# Design review: a nanobody against a Paenibacillus DUF2533 protein

The target is a DUF2533 family protein from Paenibacillus, possibly one domain of it. Its site combines helical surfaces, bearing both hydrophobic and charged side chains, with an adjoining loop.

Target sequence: MNVHEAITKHTQKQHAHLERFMELENERELAIEQAVALCAAGLPFNVEPINAATARINSHAQKGISPTRVFVTEEMLREFAKSKR

Starting nanobody: QVQLVESGGGLVQAGGSLRLSCAASGNIFRIVFAGWYRQTPGSQRELVATINLQNENKAGNTNYVDSVKGRFTISGDNAKNTVYLQMSSLKPEDTAVYYCNLLLTDRLGIRSRFYWGQGTQVTVSS

A model of the two together, with the target as the first chain:
Amino acid sequence: MNVHEAITKHTQKQHAHLERFMELENERELAIEQAVALCAAGLPFNVEPINAATARINSHAQKGISPTRVFVTEEMLREFAKSKR
Amino acid sequence: QVQLVESGGGLVQAGGSLRLSCAASGNIFRIVFAGWYRQTPGSQRELVATINLQNENKAGNTNYVDSVKGRFTISGDNAKNTVYLQMSSLKPEDTAVYYCNLLLTDRLGIRSRFYWGQGTQVTVSS
Repeated sequence: MNVHEAITKHTQKQHAHLERFMELENERELAIEQAVALCAAGLPFNVEPINAATARINSHAQKGISPTRVFVTEEMLREFAKSKR
Repeated sequence: QVQLVESGGGLVQAGGSLRLSCAASGNIFRIVFAGWYRQTPGSQRELVATINLQNENKAGNTNYVDSVKGRFTISGDNAKNTVYLQMSSLKPEDTAVYYCNLLLTDRLGIRSRFYWGQGTQVTVSS
């Protein structure tokens, strides 16, 4: 592997890492939307899909430079759903 | 609502410097991650620099594409909800539209969302 190929591969790896984070973050955001909708409707809701995505995001952050996210409790979700939205 | 305001672009001679700013306003709590990208006509948008603002005290919170390393510096200031790209030793090859991409969170840190700026032109003349 020559120097040019190594530099190009390194840049592509960094870009791919961020793209994967964006996919995981979108997955987590969709899970939050579903849980908030159920909570706002007074229906049973589940934070586990949010936290499964959170665990994947946090595991991904060990492999490169990308954000981590906090795990969500039911209380946190209820507070969020009650806020001005 | 959240709005991004990019500034600092323009025309500069090779070897010169520019400072790009990307300020977020509206109902936000903090910027946790940011990137600058650039694009020339007919090409895909290229990542230039990123910063992880969750750990401002820790080394290794920034990343740069090799072509700008040592010349560009990304930084953030959550007191002003702004991210910067300091560009030095500019080359004609740096000519592009530059876009900021910010990950913003609410106060509880539960939701986050990426926002893109509309872009600012940087033109480096010989």

All structures and binding outcomes here are computed predictions, not measurements. Numbering is sequential along each chain, not by an antibody scheme. Every swap is in the binder, and each mutant is built on and compared with the baseline, the best design so far.

## 1. Phe33→Thr/Leu108→Phe

In CDR1, Phe33 rests against target Leu18, Ile65, Ser66 and Pro67; in CDR3, Leu108 lies on target Glu79 and Phe80. The mutant's predicted affinity is far below the baseline's. No reliable pose emerges, and either swap could be responsible.

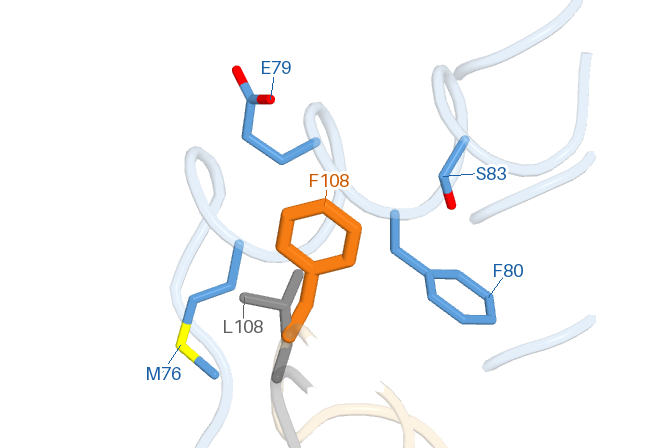
Leu108→Phe near target Glu79 and Phe80, with the old side chain gray, the new one orange and target residues blue. Only one of the repeated predictions is pictured each time, with dashes for its possible hydrogen bonds; the text counts only contacts that most of the models share.

## 2. Phe33→Ala/Leu103→Phe

Phe33 bridges the target's Leu18 and loop, while CDR3's Leu103 meets target Phe21 and Pro67. The model says these swaps greatly weaken the interface. It cannot place the binder confidently; a ring at 103 may not make up for the one removed at 33.

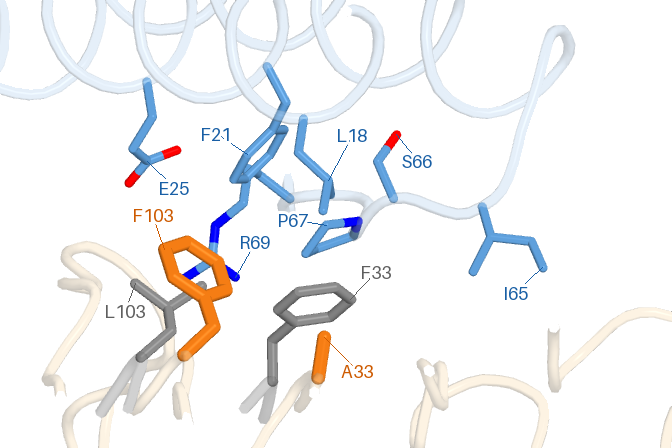
Phe33→Ala/Leu103→Phe with target Leu18, Phe21 and Pro67.

## 3. Val32→Ala/Phe114→Leu

Val32 grazes target Arg69, and Phe114 covers target Phe21 and Met22. Predicted binding is weaker than the baseline's. Ala32 has no steady contact and Leu114 keeps only Met22. The pose shifts, costing binder Asn52 its hydrogen bond to target Ser66's backbone. Reduced cover over Phe21 may contribute.

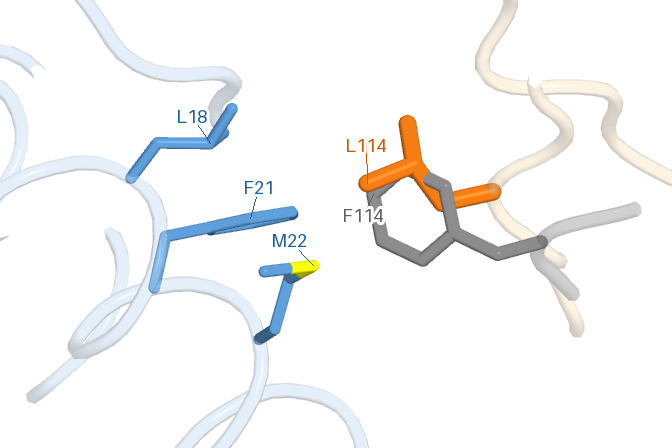
Phe114→Leu with target Leu18, Phe21 and Met22.

## 4. Phe33→Asn/Gly109→Tyr

Phe33 sits against target Leu18 and Pro67, and Gly109's backbone hydrogen-bonds to target Arg69. With these swaps, the binder is expected to bind far worse. Its placement is uncertain. A polar group on a hydrophobic patch and added bulk in CDR3 are both plausible causes.

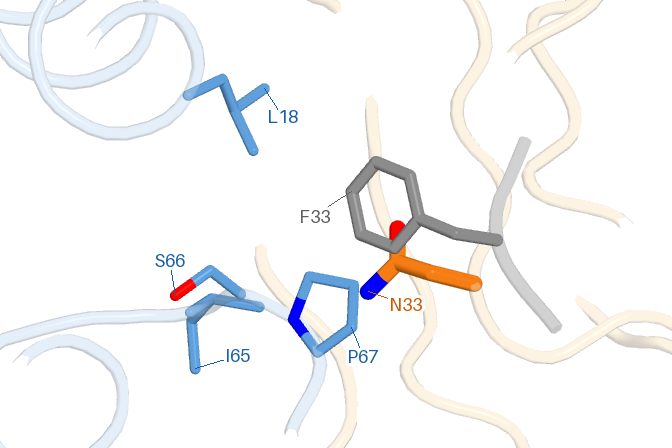
Phe33→Asn with target Leu18, Ile65 and Pro67.

## 5. Phe33→Ala/Phe114→Val

Phe33 contacts the target's Leu18 and loop, and Phe114 its Phe21 and Met22. Affinity appears much lower than the baseline's in the prediction. No dependable pose forms, perhaps because both swaps remove hydrophobic surface.

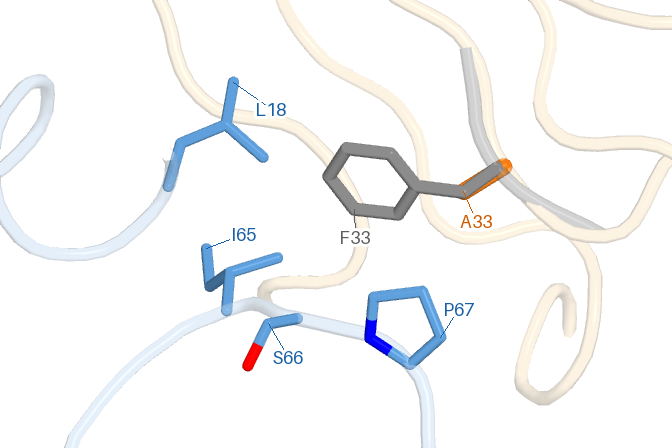
Phe33→Ala, overlaid on the baseline pose, with target Leu18, Ile65 and Pro67.

## 6. Ser112→Ala

CDR3's Ser112 hydrogen-bonds to target Glu25 and Arg69, with a backbone bond to Glu29. The model says this swap strengthens the interface. Ala112 keeps only the backbone bond, and binder Phe114 gains target Glu25, though binder Asn52, Asn63 and Leu103 lose contacts. The hydroxyl's bonds may not have repaid the cost of shedding water. This mutant becomes the baseline.

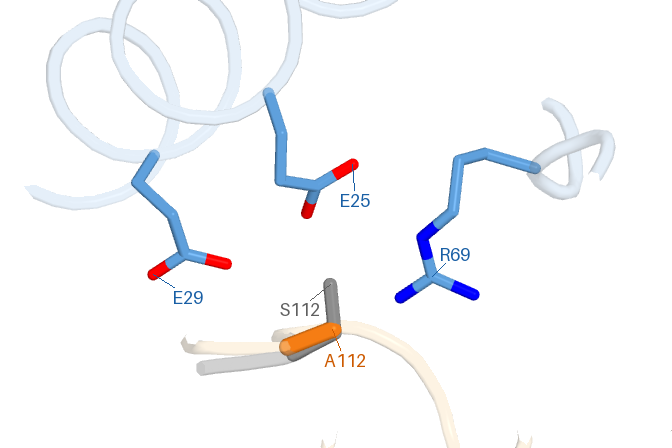
Ser112→Ala with target Glu25, Glu29 and Arg69.

## 7. Phe33→Ala/Thr105→His

Phe33 still lies on the target's Leu18 and loop, while Thr105 brushes target Arg69. Computed binding strength falls far below the baseline's, with no trustworthy pose. Alanine at 33 is common to several such results, which points toward it without clearing His105.

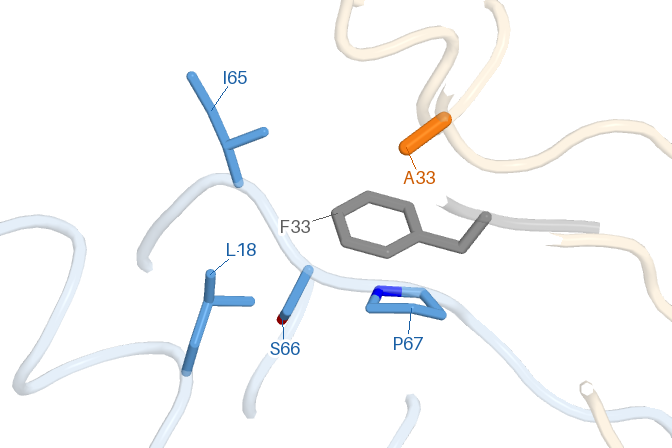
Phe33→Ala with target Leu18, Ser66 and Pro67.

## 8. Leu108→Tyr

Leu108 leans on target Glu79 and Phe80. Given tyrosine, the binder will likely bind about as well as before. Tyr108 keeps those contacts and reaches target Ser83, so there seems to be room for a ring but little reward. The baseline stays.

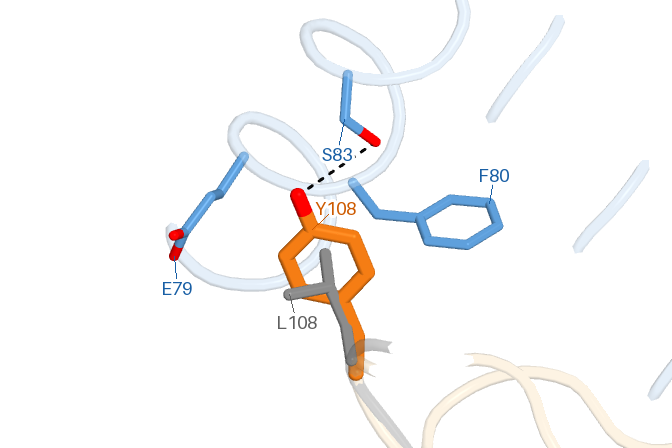
Leu108→Tyr with target Glu79, Phe80 and Ser83.

## 9. Asn52→Met/Arg111→Lys

CDR2's Asn52 now only skims target Ser66 and Pro67. Arg111 forms salt bridges with target Glu29 and Glu33 and lies along Ile32 and Phe80, close to the like-charged Arg85. Predicted affinity is far lower than the baseline's, and the pose is unresolved. Lysine keeps the charge, so crowding at 52 is one possibility.

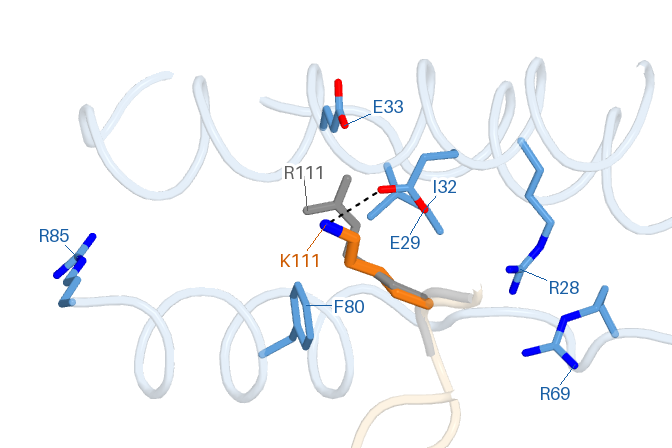
Arg111→Lys with target Glu29, Glu33, Phe80 and Arg85.

## 10. Arg111→Gln/Phe114→Met

Arg111 pairs with target Glu29 and Glu33; Phe114 touches target Phe21, Met22 and Glu25. The model says the interface stays about as strong. Gln111 hydrogen-bonds to Glu29, Met114 retains Phe21 and Met22, and binder Arg113 picks up a salt bridge to Glu29. That rearrangement may compensate. Neither swap is kept.

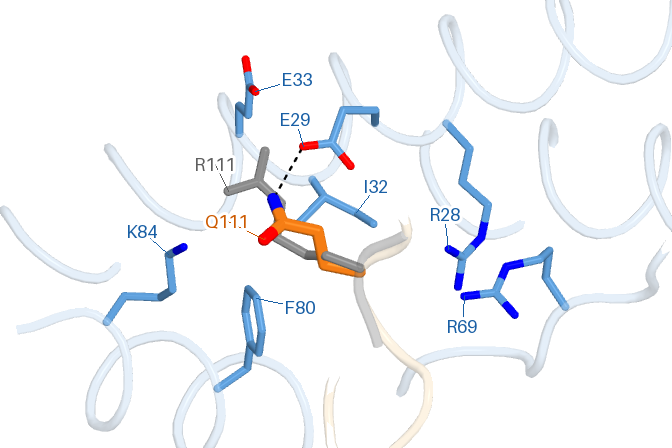
Arg111→Gln with target Glu29, Ile32 and Phe80.

## 11. Phe33→Asp

Phe33 spans target Leu18, Ile65, Ser66 and Pro67. Modelled binding is far weaker than the baseline's, with no convincing pose. This lone swap shows that the position matters, probably because a short, charged side chain suits a largely nonpolar patch poorly.

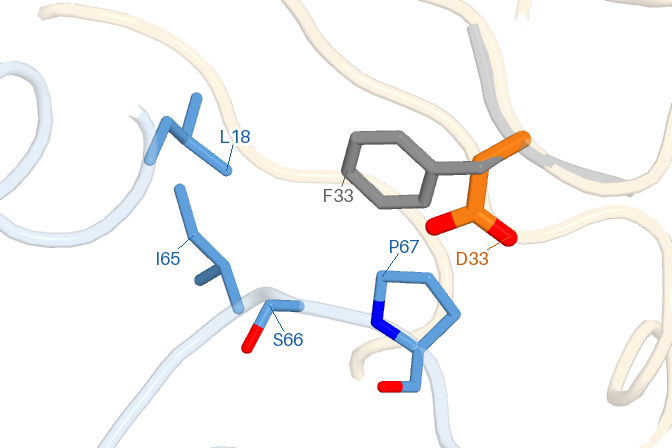
Phe33→Asp, overlaid on the baseline pose, with target Leu18, Ile65 and Pro67.

## 12. Asn52→Phe/Arg111→Val

Asn52 sits at the edge of target Ser66 and Pro67, and Arg111 reaches target Glu29, Glu33, Ile32 and Phe80. This mutant will likely bind much worse. The pose moves: Phe52 settles on target Leu18, Phe21 and the loop, while binder Phe33 loses the loop. Val111 keeps only Phe80. The rings at 33 and 52 may compete for one patch.

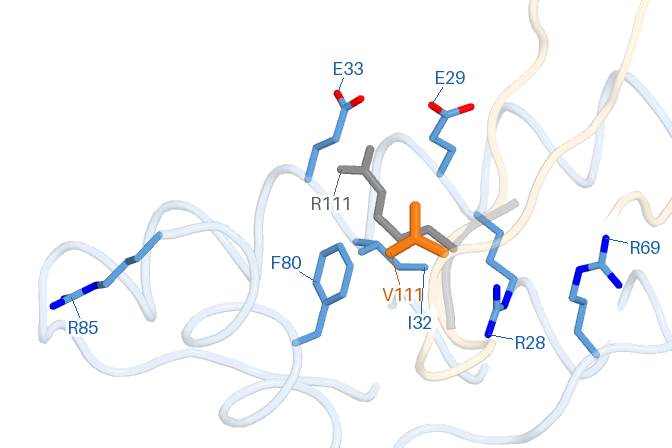
Arg111→Val with target Glu29, Ile32 and Phe80.

## 13. Leu103→Met/Arg113→Tyr

Leu103 now touches only target Phe21, and Arg113 has no steady partner. Predicted affinity is far higher than the baseline's. Met103 reaches target Phe21, Pro67 and Arg69, while Tyr113 just grazes Phe80. Binder Ile110 gains target Ile32, and binder Arg111 a backbone bond to Arg69. Flexible methionine may help seat CDR3, though the swaps' effects cannot be separated. Both enter the baseline.

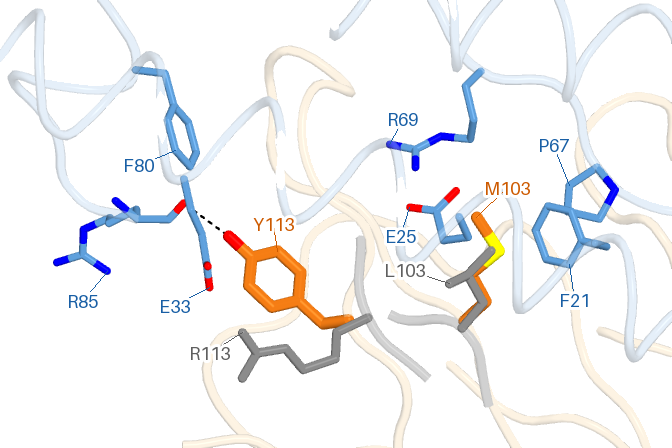
Leu103→Met/Arg113→Tyr with target Phe21, Pro67, Arg69 and Phe80.

## 14. Phe33→Leu/Gly109→Gln

Phe33 contacts the target's Leu18 and loop; Gly109 bonds to target Arg69 through its backbone. The model says the interface holds at about the same strength. Leu33 lies on target Phe21 and Pro67, while Gln109 keeps the backbone bond and adds target Val70. A sizeable aliphatic group can apparently replace the ring. The baseline is unchanged.

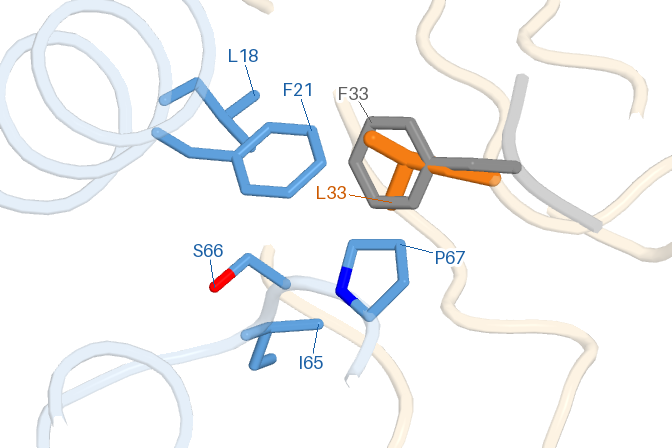
Phe33→Leu with target Leu18, Phe21 and Pro67.

## 15. Thr105→Ser/Tyr113→Lys

Thr105 and Tyr113 make only glancing contact, with target Arg69 and Phe80 respectively. Binding is predicted to be weaker than the baseline's. Neither new residue holds a contact, and binder Gly109 and Arg111 lose their backbone bonds to Arg69. The old residues may support CDR3's shape.

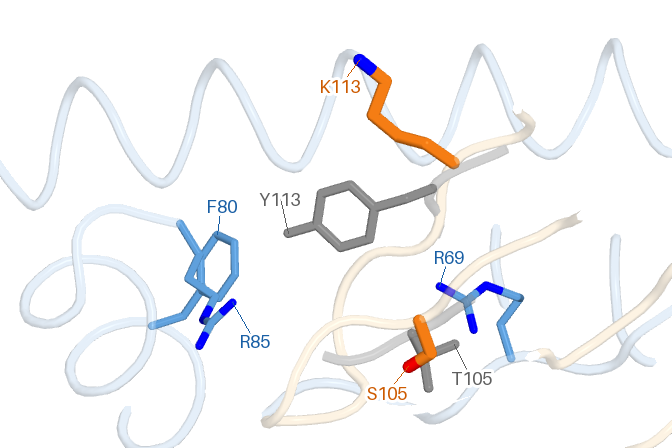
Thr105→Ser/Tyr113→Lys with target Arg69, Phe80 and Arg85.

## 16. Phe33→Leu/Arg111→Gly

Phe33 lies against the target's Leu18 and loop. Arg111 pairs with target Glu29, touches Ile32 and Phe80, and makes a backbone bond to Arg69. With these swaps, the binder is expected to bind better. Leu33 again meets target Phe21 and Pro67, Gly111 keeps just the backbone bond, and binder Ala112 gains target Glu25. Glycine may let CDR3 settle, but neither swap is tested alone. This becomes the baseline.

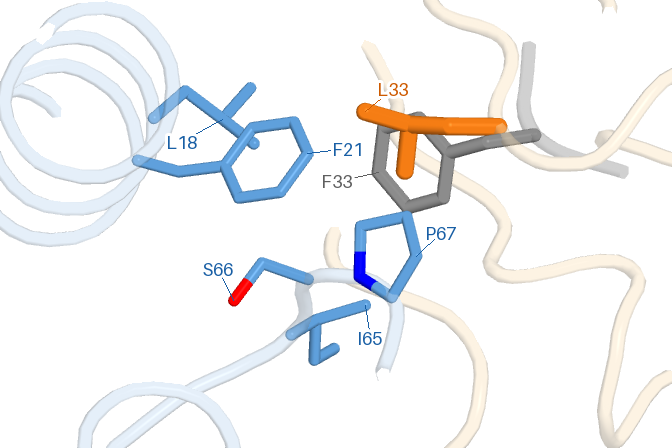
Phe33→Leu with target Phe21, Ile65 and Pro67.

## 17. Thr50→Asn/Met103→Tyr

CDR2's Thr50 lightly touches target Gln14, Leu18 and Ile65; Met103 rests on target Phe21 and Arg69. Predicted affinity is far below the baseline's. Asn50 gains a hydrogen bond to Gln14, but Tyr103 keeps only Phe21. A rigid ring may fit here less well than methionine, though Asn50 could also be the cause.

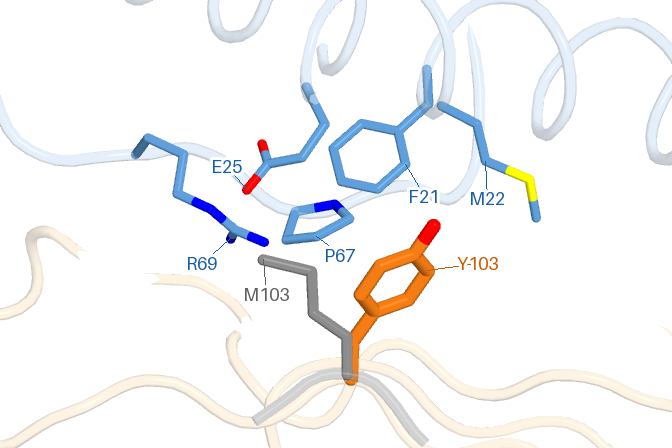
Met103→Tyr with target Phe21, Pro67 and Arg69.

## What the target favors

The best design is mutant 16, carrying Phe33→Leu/Leu103→Met/Arg111→Gly/Ser112→Ala/Arg113→Tyr. It is predicted to bind far better than the start, with a confidently modelled interface.

Final sequence: QVQLVESGGGLVQAGGSLRLSCAASGNIFRIVLAGWYRQTPGSQRELVATINLQNENKAGNTNYVDSVKGRFTISGDNAKNTVYLQMSSLKPEDTAVYYCNLMLTDRLGIGAYFYWGQGTQVTVSS

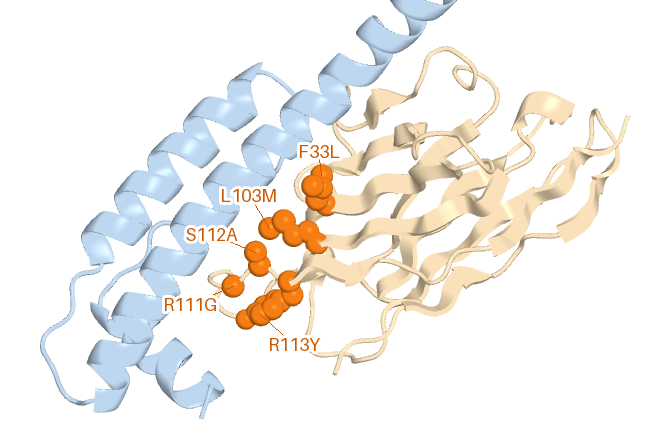
The final complex, with the target pale blue, the binder pale orange and side chains that differ from the start as orange spheres.

The predictions favor hydrophobic cover over target Phe21, Met22 and Pro67: leucine or phenylalanine at binder 33, methionine at 103, and phenylalanine or perhaps methionine at 114. On the target's Phe80 side, binder 108 takes leucine or tyrosine, while Ile110, never varied, also contacts target Ile32, Val72 and Met76.

The favored design holds target Arg69 through the backbone of binder 109 to 111, and the target loop's backbone through binder Asn52 and Gln54. Alanine is preferred to serine at binder 112, and the salt bridges from 111 appear dispensable. Binder Thr105 and Tyr113 are worth retaining despite their light contacts.

The predictions argue against aspartate at binder 33. On evidence from paired swaps only, they also discourage other small or polar residues there, bulk at 52, aromatic rings at 103, and leucine or valine at 114.